The target is ThiS, a small sulfur carrier protein of thiamine biosynthesis, here from Verrucomicrobiota.

Its sequence is: MKTVTVNGQPREVAASTAAELVEELGLPAPTVLVEINGKALHRSEWPTEAISEGGVIEILRVSAGG

The binder is a 119-residue nanobody, which starts as: QVQLVESGGGLVQPGGSLRLSCAASGSISSMYSVGWYRQAPGEQRESVASMNSGGKTYYADSVKGRFTISRDNAKNTVALQMNSLKPEDTAVYYCHALGLYRGTLVDYWGQGTQVTVSS

Structure prediction before any mutation:
Amino acid sequence: MKTVTVNGQPREVAASTAAELVEELGLPAPTVLVEINGKALHRSEWPTEAISEGGVIEILRVSAGG
Amino acid sequence: QVQLVESGGGLVQPGGSLRLSCAASGSISSMYSVGWYRQAPGEQRESVASMNSGGKTYYADSVKGRFTISRDNAKNTVALQMNSLKPEDTAVYYCHALGLYRGTLVDYWGQGTQVTVSS
Repeated sequence: MKTVTVNGQPREVAASTAAELVEELGLPAPTVLVEINGKALHRSEWPTEAISEGGVIEILRVSAGG
Repeated sequence: QVQLVESGGGLVQPGGSLRLSCAASGSISSMYSVGWYRQAPGEQRESVASMNSGGKTYYADSVKGRFTISRDNAKNTVALQMNSLKPEDTAVYYCHALGLYRGTLVDYWGQGTQVTVSS
């Protein structure tokens, strides 16, 4: 487990990559965008972008439905 | 808005078992993930176990093989079966859910239930 911040909230996660984090949180991948430490990620980067201890993560919902 | 209420905490001897339960006022099946955290005095709150919407489970290394998270959508409850308890498991245990409110990710927390493992 590592401690990260997600949308301003401290959270412990097992995930090692952005893709694993989205899965762990149960988020529908098509509906979200991920930023790590100020870097906006393209979805193709999710499987390889590392989650580090103390990482600052922003998850934004794409407003495709409402 | 969802309210979470924990029960099942108490005093137990090392090697013993407890089952924590968390009742929700809203639908647990609509949550992205549900889980349990714990916090001992003077310590950071730590994740113990979680289950995502697809049913995949995640455990802290310190509890793997001893604790089991489960969800009962019909009863709208989340449970944590805690076996082979150790003094280091002593903490306040909090039920947690990750959901959506007005387009924003929201963490819901229970009030906590004390678990004390001591001879």

The target site comprises helical residues E23 to L25, strand residues Q9 to E12, V32 and I59 to R61, and loop residues M1, N7, A14 and G26 to P28. Numbering runs sequentially along each chain, without an antibody scheme. Each design adds binder substitutions to the best design so far, the baseline, and is compared with it. All structures and changes in binding are computed, and none has been checked by experiment.

The first design, S53K+D107S, replaces a CDR2 serine hydrogen-bonded to the backbone of target G26 and a CDR3 aspartate salt-bridged to target R11. The pair is predicted to strongly disfavor binding. No reliable complex emerges, perhaps because both polar links are disrupted, and the starting sequence remains the baseline.

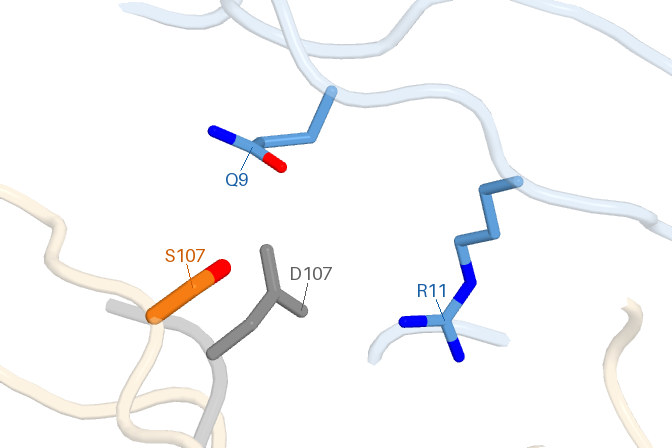
D107S beside target Q9 and R11, with the old side chain gray, the new one orange and target residues blue. Only one of the repeated predictions is pictured each time, with dashes for its possible hydrogen bonds; the discussion ignores those that don't recur across predictions.

Y32I+L98Y+L100F alters the CDR1 tyrosine lying against target G26, L27 and P28, and two CDR3 leucines touching target L25 and R61, respectively. Following these substitutions, the binder is expected to bind much more weakly. Its placement is uncertain, and no single change can be blamed.

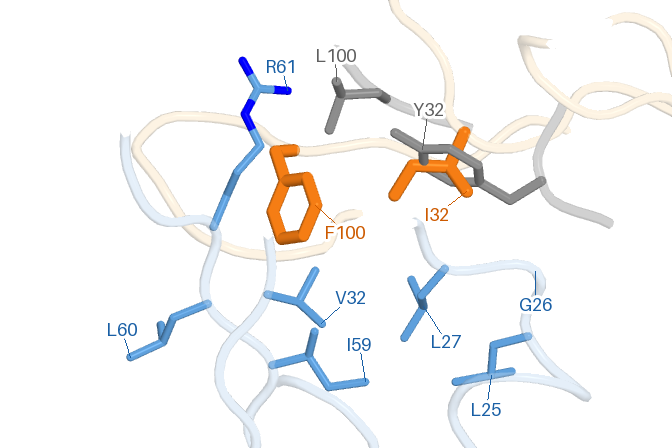
Y32I and L100F with target G26, L27 and R61.

Y58F removes the hydroxyl from a CDR2 tyrosine resting on target E24. When it enters the binder, predicted affinity falls sharply, and no bound arrangement is well supported. The hydroxyl appears to matter, although the tyrosine's contacts do not explain why.

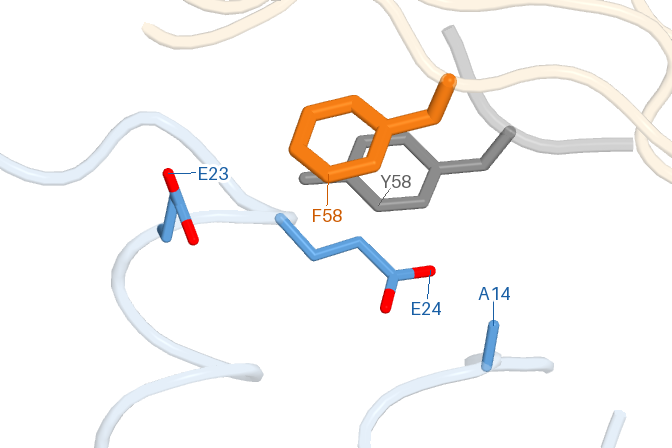
Y58F near target A14, E23 and E24.

Y58I+L98I+L100P changes side chains that meet target E24, L25 and R61, respectively. In the model, the combination heavily disfavors binding and leaves the interface undefined. Proline may distort CDR3, though losing Y58 could be sufficient.

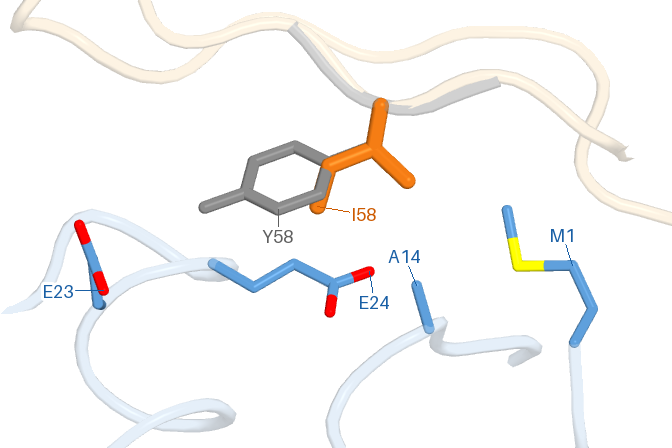
Y58I overlaid on the earlier pose, near target E23 and E24.

L98F exchanges the CDR3 leucine that contacts target L25. Following this substitution, the binder is predicted to bind more strongly. F98 keeps target L25 and also reaches target R11 and L27, suggesting that the larger ring spans more of the nonpolar surface offered by the leucines and the arginine's stem. This design becomes the baseline.

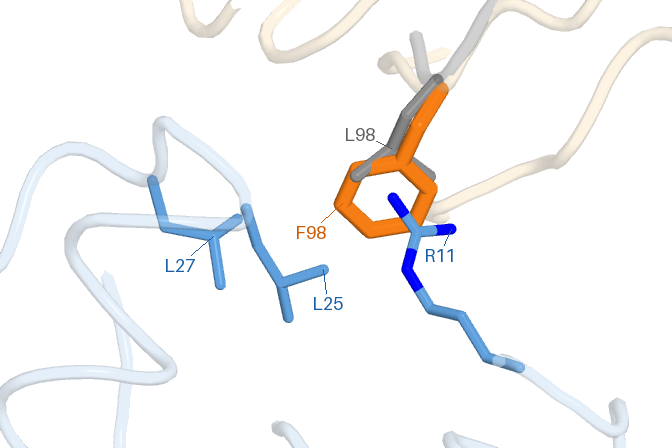
L98F among target R11, L25 and L27.

Y32Q+K56G+Y58N replaces the tyrosines on the target's G26 to P28 loop and E24, along with a CDR2 lysine paired with target E23. With these in the binder, computed affinity drops steeply. No dependable pose is found, plausibly because two aromatic contacts and a salt bridge go at once.

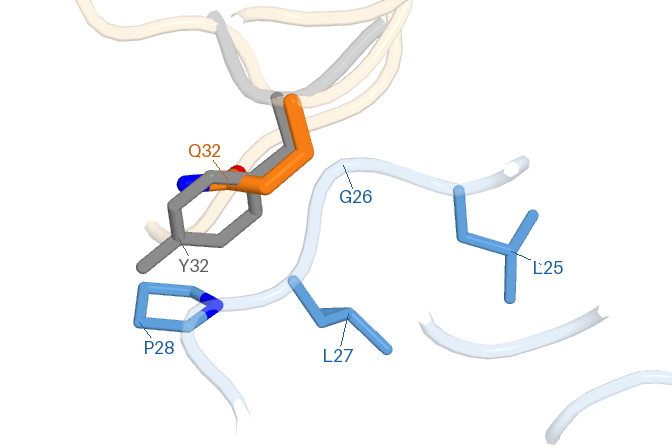
Y32Q overlaid on the earlier pose, beside target L25 to P28.

H96R+L100D acts in CDR3, where the histidine grazes target R11 and the leucine lies against target R61. The pair is predicted to favor binding. D100 forms a salt bridge with target R61, while R96 lies along target R11 despite their like charges. Binder Y32 gains a hydrogen bond to target R61, and framework Y37 gains one to the backbone of target E12. The new charge pair is a plausible contributor, but neither substitution is tested alone. Both are carried forward.

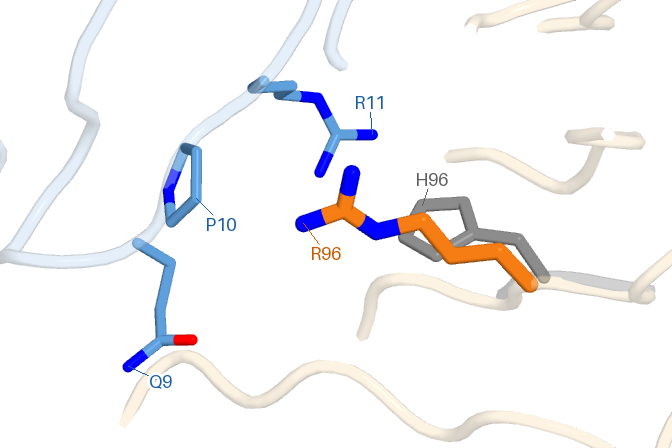
H96R beside target Q9, P10 and R11.

S53D+Y58F+R96Y changes the residues meeting target G26, E24 and R11, respectively. Following these changes, modelled binding is far weaker. Y96 touches and hydrogen-bonds to target R11, and F58 still rests on target E24, but D53 loses the hydrogen bond to target G26 and binder F98 parts from target R11. Aspartate's inability to donate to a backbone carbonyl may contribute, as may Y58F, already unfavorable alone.

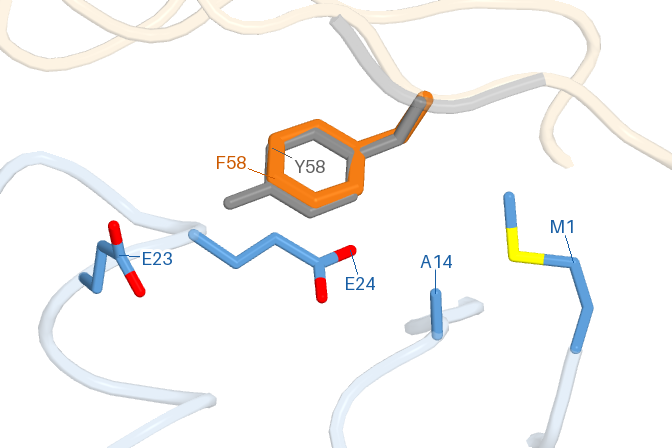
Y58F with target M1, A14, E23 and E24.

S33V+T104I+L105F involves a CDR1 serine against target L25, a CDR3 threonine with no persistent contact, and a CDR3 leucine against target L27, I59 and R61. When the three enter the binder, predicted affinity rises. V33 stays on target L25, I104 only brushes target R61, and F105 adds target L60 to the leucine's contacts. Binder G103 gains a backbone hydrogen bond to target R61, while binder F98 gives up target R11 and L25. Better hydrophobic coverage may explain the gain, though the credit cannot be divided. All three join the baseline.

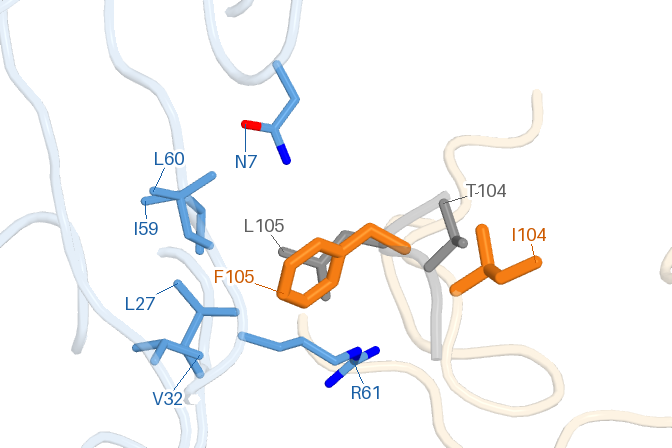
L105F and T104I with target L27 and I59 to R61.

Y32E+V33P+F105I replaces the CDR1 residues covering target L25 to P28 and the ring on target L27 and I59 to R61. The set is computed to greatly disfavor binding, with no trustworthy complex. Losing two rings and constraining CDR1 with proline could each contribute.

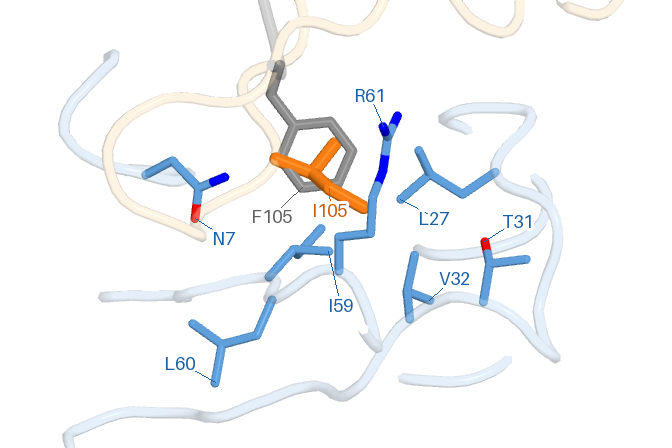
F105I near target L27, V32 and I59 to R61.

V33R exchanges the valine on target L25. Following this substitution, the binder is expected to bind far more weakly, and it cannot be placed reliably. Since serine and valine both fit here, a long, charged side chain probably lacks room beside the target leucine.

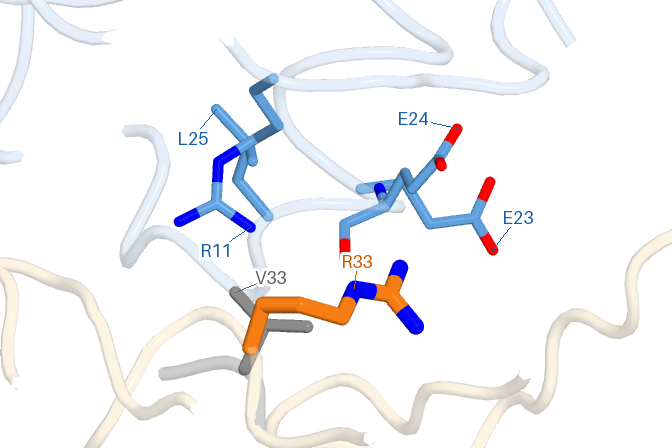
V33R overlaid on the earlier pose, near target R11 and L25.

R96K+F98L replaces an arginine that now touches target R11 and hydrogen-bonds to the backbone of target P10, and the phenylalanine on target L27. With both in the binder, predicted affinity falls substantially. K96 retains only the nearby like charge of target R11, and L98 meets target L25. Binder Y37 loses its bond to target E12, and binder F105 loses target L60. Arginine's flat guanidinium group may offset repulsion in a way lysine cannot, but this design also reverses the favorable L98F.

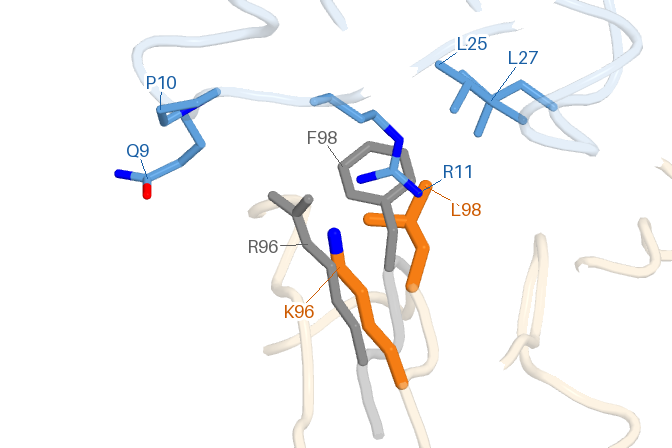
R96K and F98L with target P10, R11, L25 and L27.

Y58L substitutes an aliphatic side chain for the tyrosine on target E24. It is predicted to markedly disfavor binding, and the interface is unresolved. Taken with Y58F, this suggests that hydrophobicity alone is insufficient here.

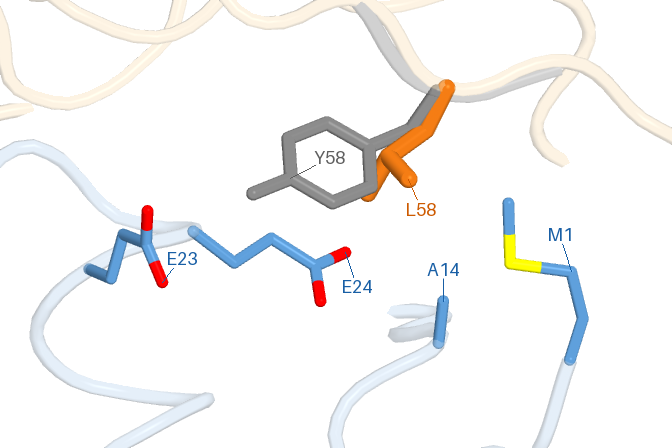
Y58L overlaid on the earlier pose, near target E23 and E24.

Y32R+F98Y+I104L changes the tyrosine on target G26 to P28, the phenylalanine on target L27 and the isoleucine skimming target R61. Following these substitutions, computed binding is much weaker, without a credible pose. Added polarity near target L27 is one possible cause.

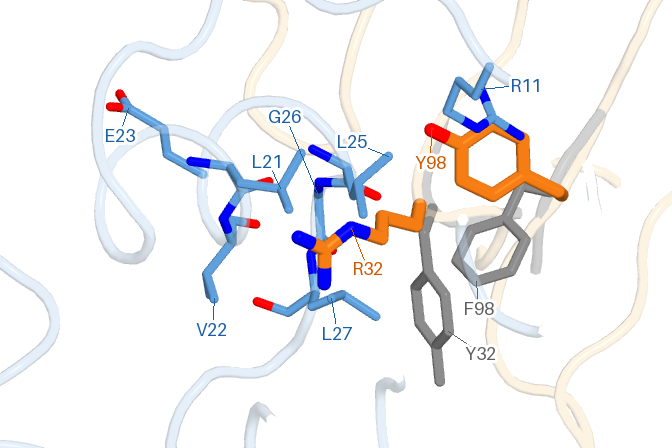
Y32R and F98Y overlaid on the earlier pose, around target L25, G26 and L27.

N52I+Y58S replaces a CDR2 asparagine hydrogen-bonded to the backbone of target E23 and the tyrosine on target E24. When the pair enters the binder, expected affinity drops sharply. The new contacts are uncertain, but isoleucine cannot make a side-chain hydrogen bond, and serine probably covers little of the tyrosine's surface.

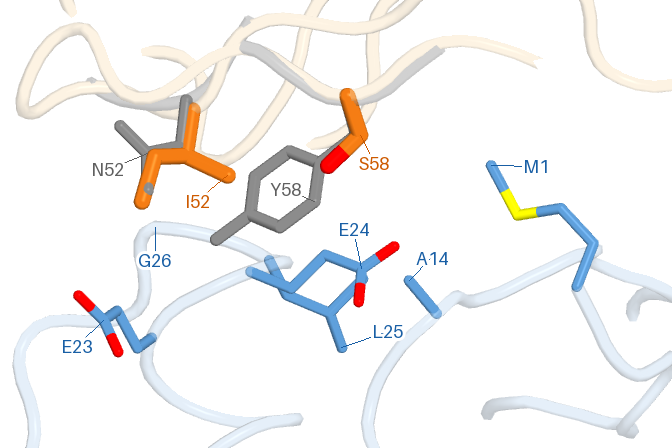
N52I and Y58S overlaid on the earlier pose, beside target E23 and E24.

Y32H+G103D alters the tyrosine on target G26 to P28 and the CDR3 glycine whose backbone bonds to target R61. The pair strongly disfavors binding in the prediction. H32 touches target G26 and L27 and hydrogen-bonds to the former's backbone, D103 forms a salt bridge with target R61, and binder F98 regains target R11. However, position 32 loses target P28, position 103 its backbone bond, and binder F105 target L60. The new interactions apparently do not compensate for the altered fit.

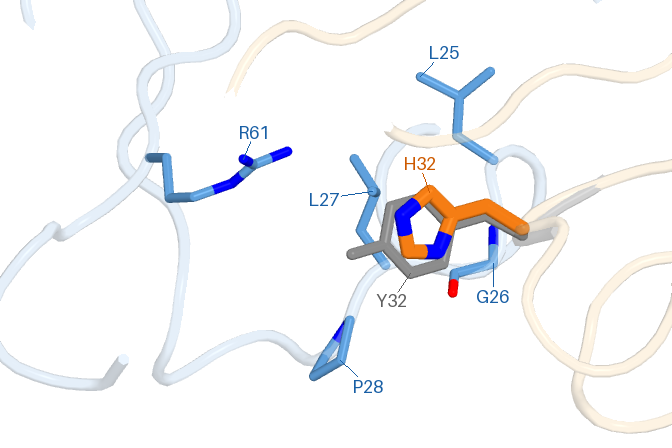
Y32H with target L25 to P28 and R61.

V33K+Y58K+I104E puts charges at positions that contact target L25 and E24 and lightly touch target R61. Following these substitutions, the binder is predicted to bind far more weakly. No convincing complex forms, consistent with the earlier single substitutions at binder positions 33 and 58.

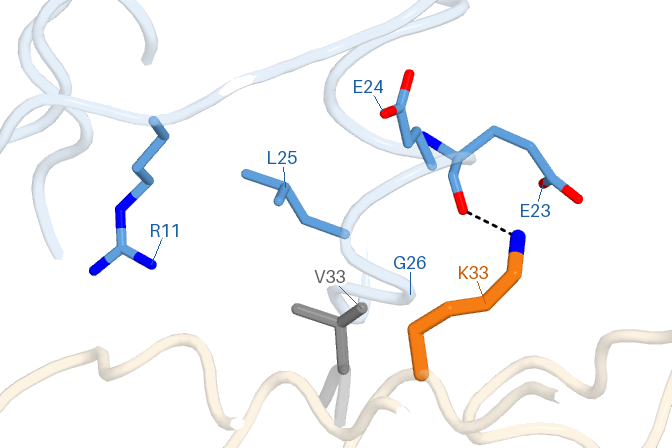
V33K near target R11, E24 and L25.

The best design therefore carries S33V+H96R+L98F+L100D+T104I+L105F. It has a confidently modelled interface and is predicted to bind far better than the starting nanobody.

Its sequence is: QVQLVESGGGLVQPGGSLRLSCAASGSISSMYVVGWYRQAPGEQRESVASMNSGGKTYYADSVKGRFTISRDNAKNTVALQMNSLKPEDTAVYYCRAFGDYRGIFVDYWGQGTQVTVSS

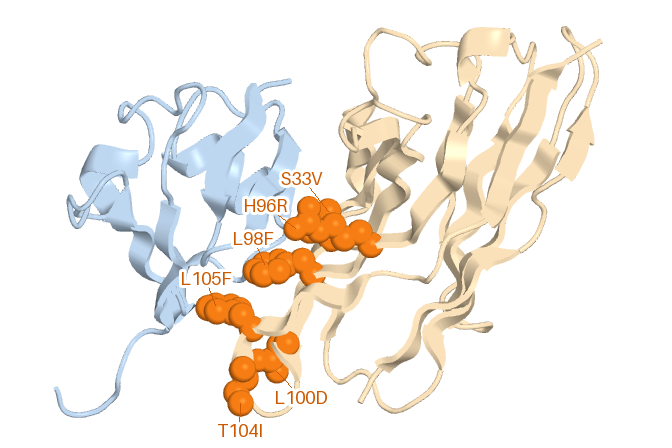
The final complex, with the target pale blue, the binder pale orange and side chains differing from the start as orange spheres.

The predictions favor a binder that covers the target's hydrophobic patch with aromatic rings: Y32 on target G26 to P28, F98 on target L27, and F105 across target L27 and I59 to R61, with a small residue such as V33 against target L25. Around this patch, they favor complementary charges, with binder K56 facing target E23, D100 facing target R61 and D107 facing target R11. Binder Y37, S47, N52, S53 and R96 supply hydrogen bonds to the target backbone, and the backbone of binder G103 engages target R61.

The clearest evidence, from single substitutions, supports phenylalanine at binder position 98, tyrosine at 58 against target E24, and avoiding arginine at 33. The other preferences rest on combined changes or modelled contacts alone. Overall, the predictions argue against replacing either Y32 or Y58, introducing proline at binder positions 33 or 100, and adding a charge merely because an opposite one lies nearby.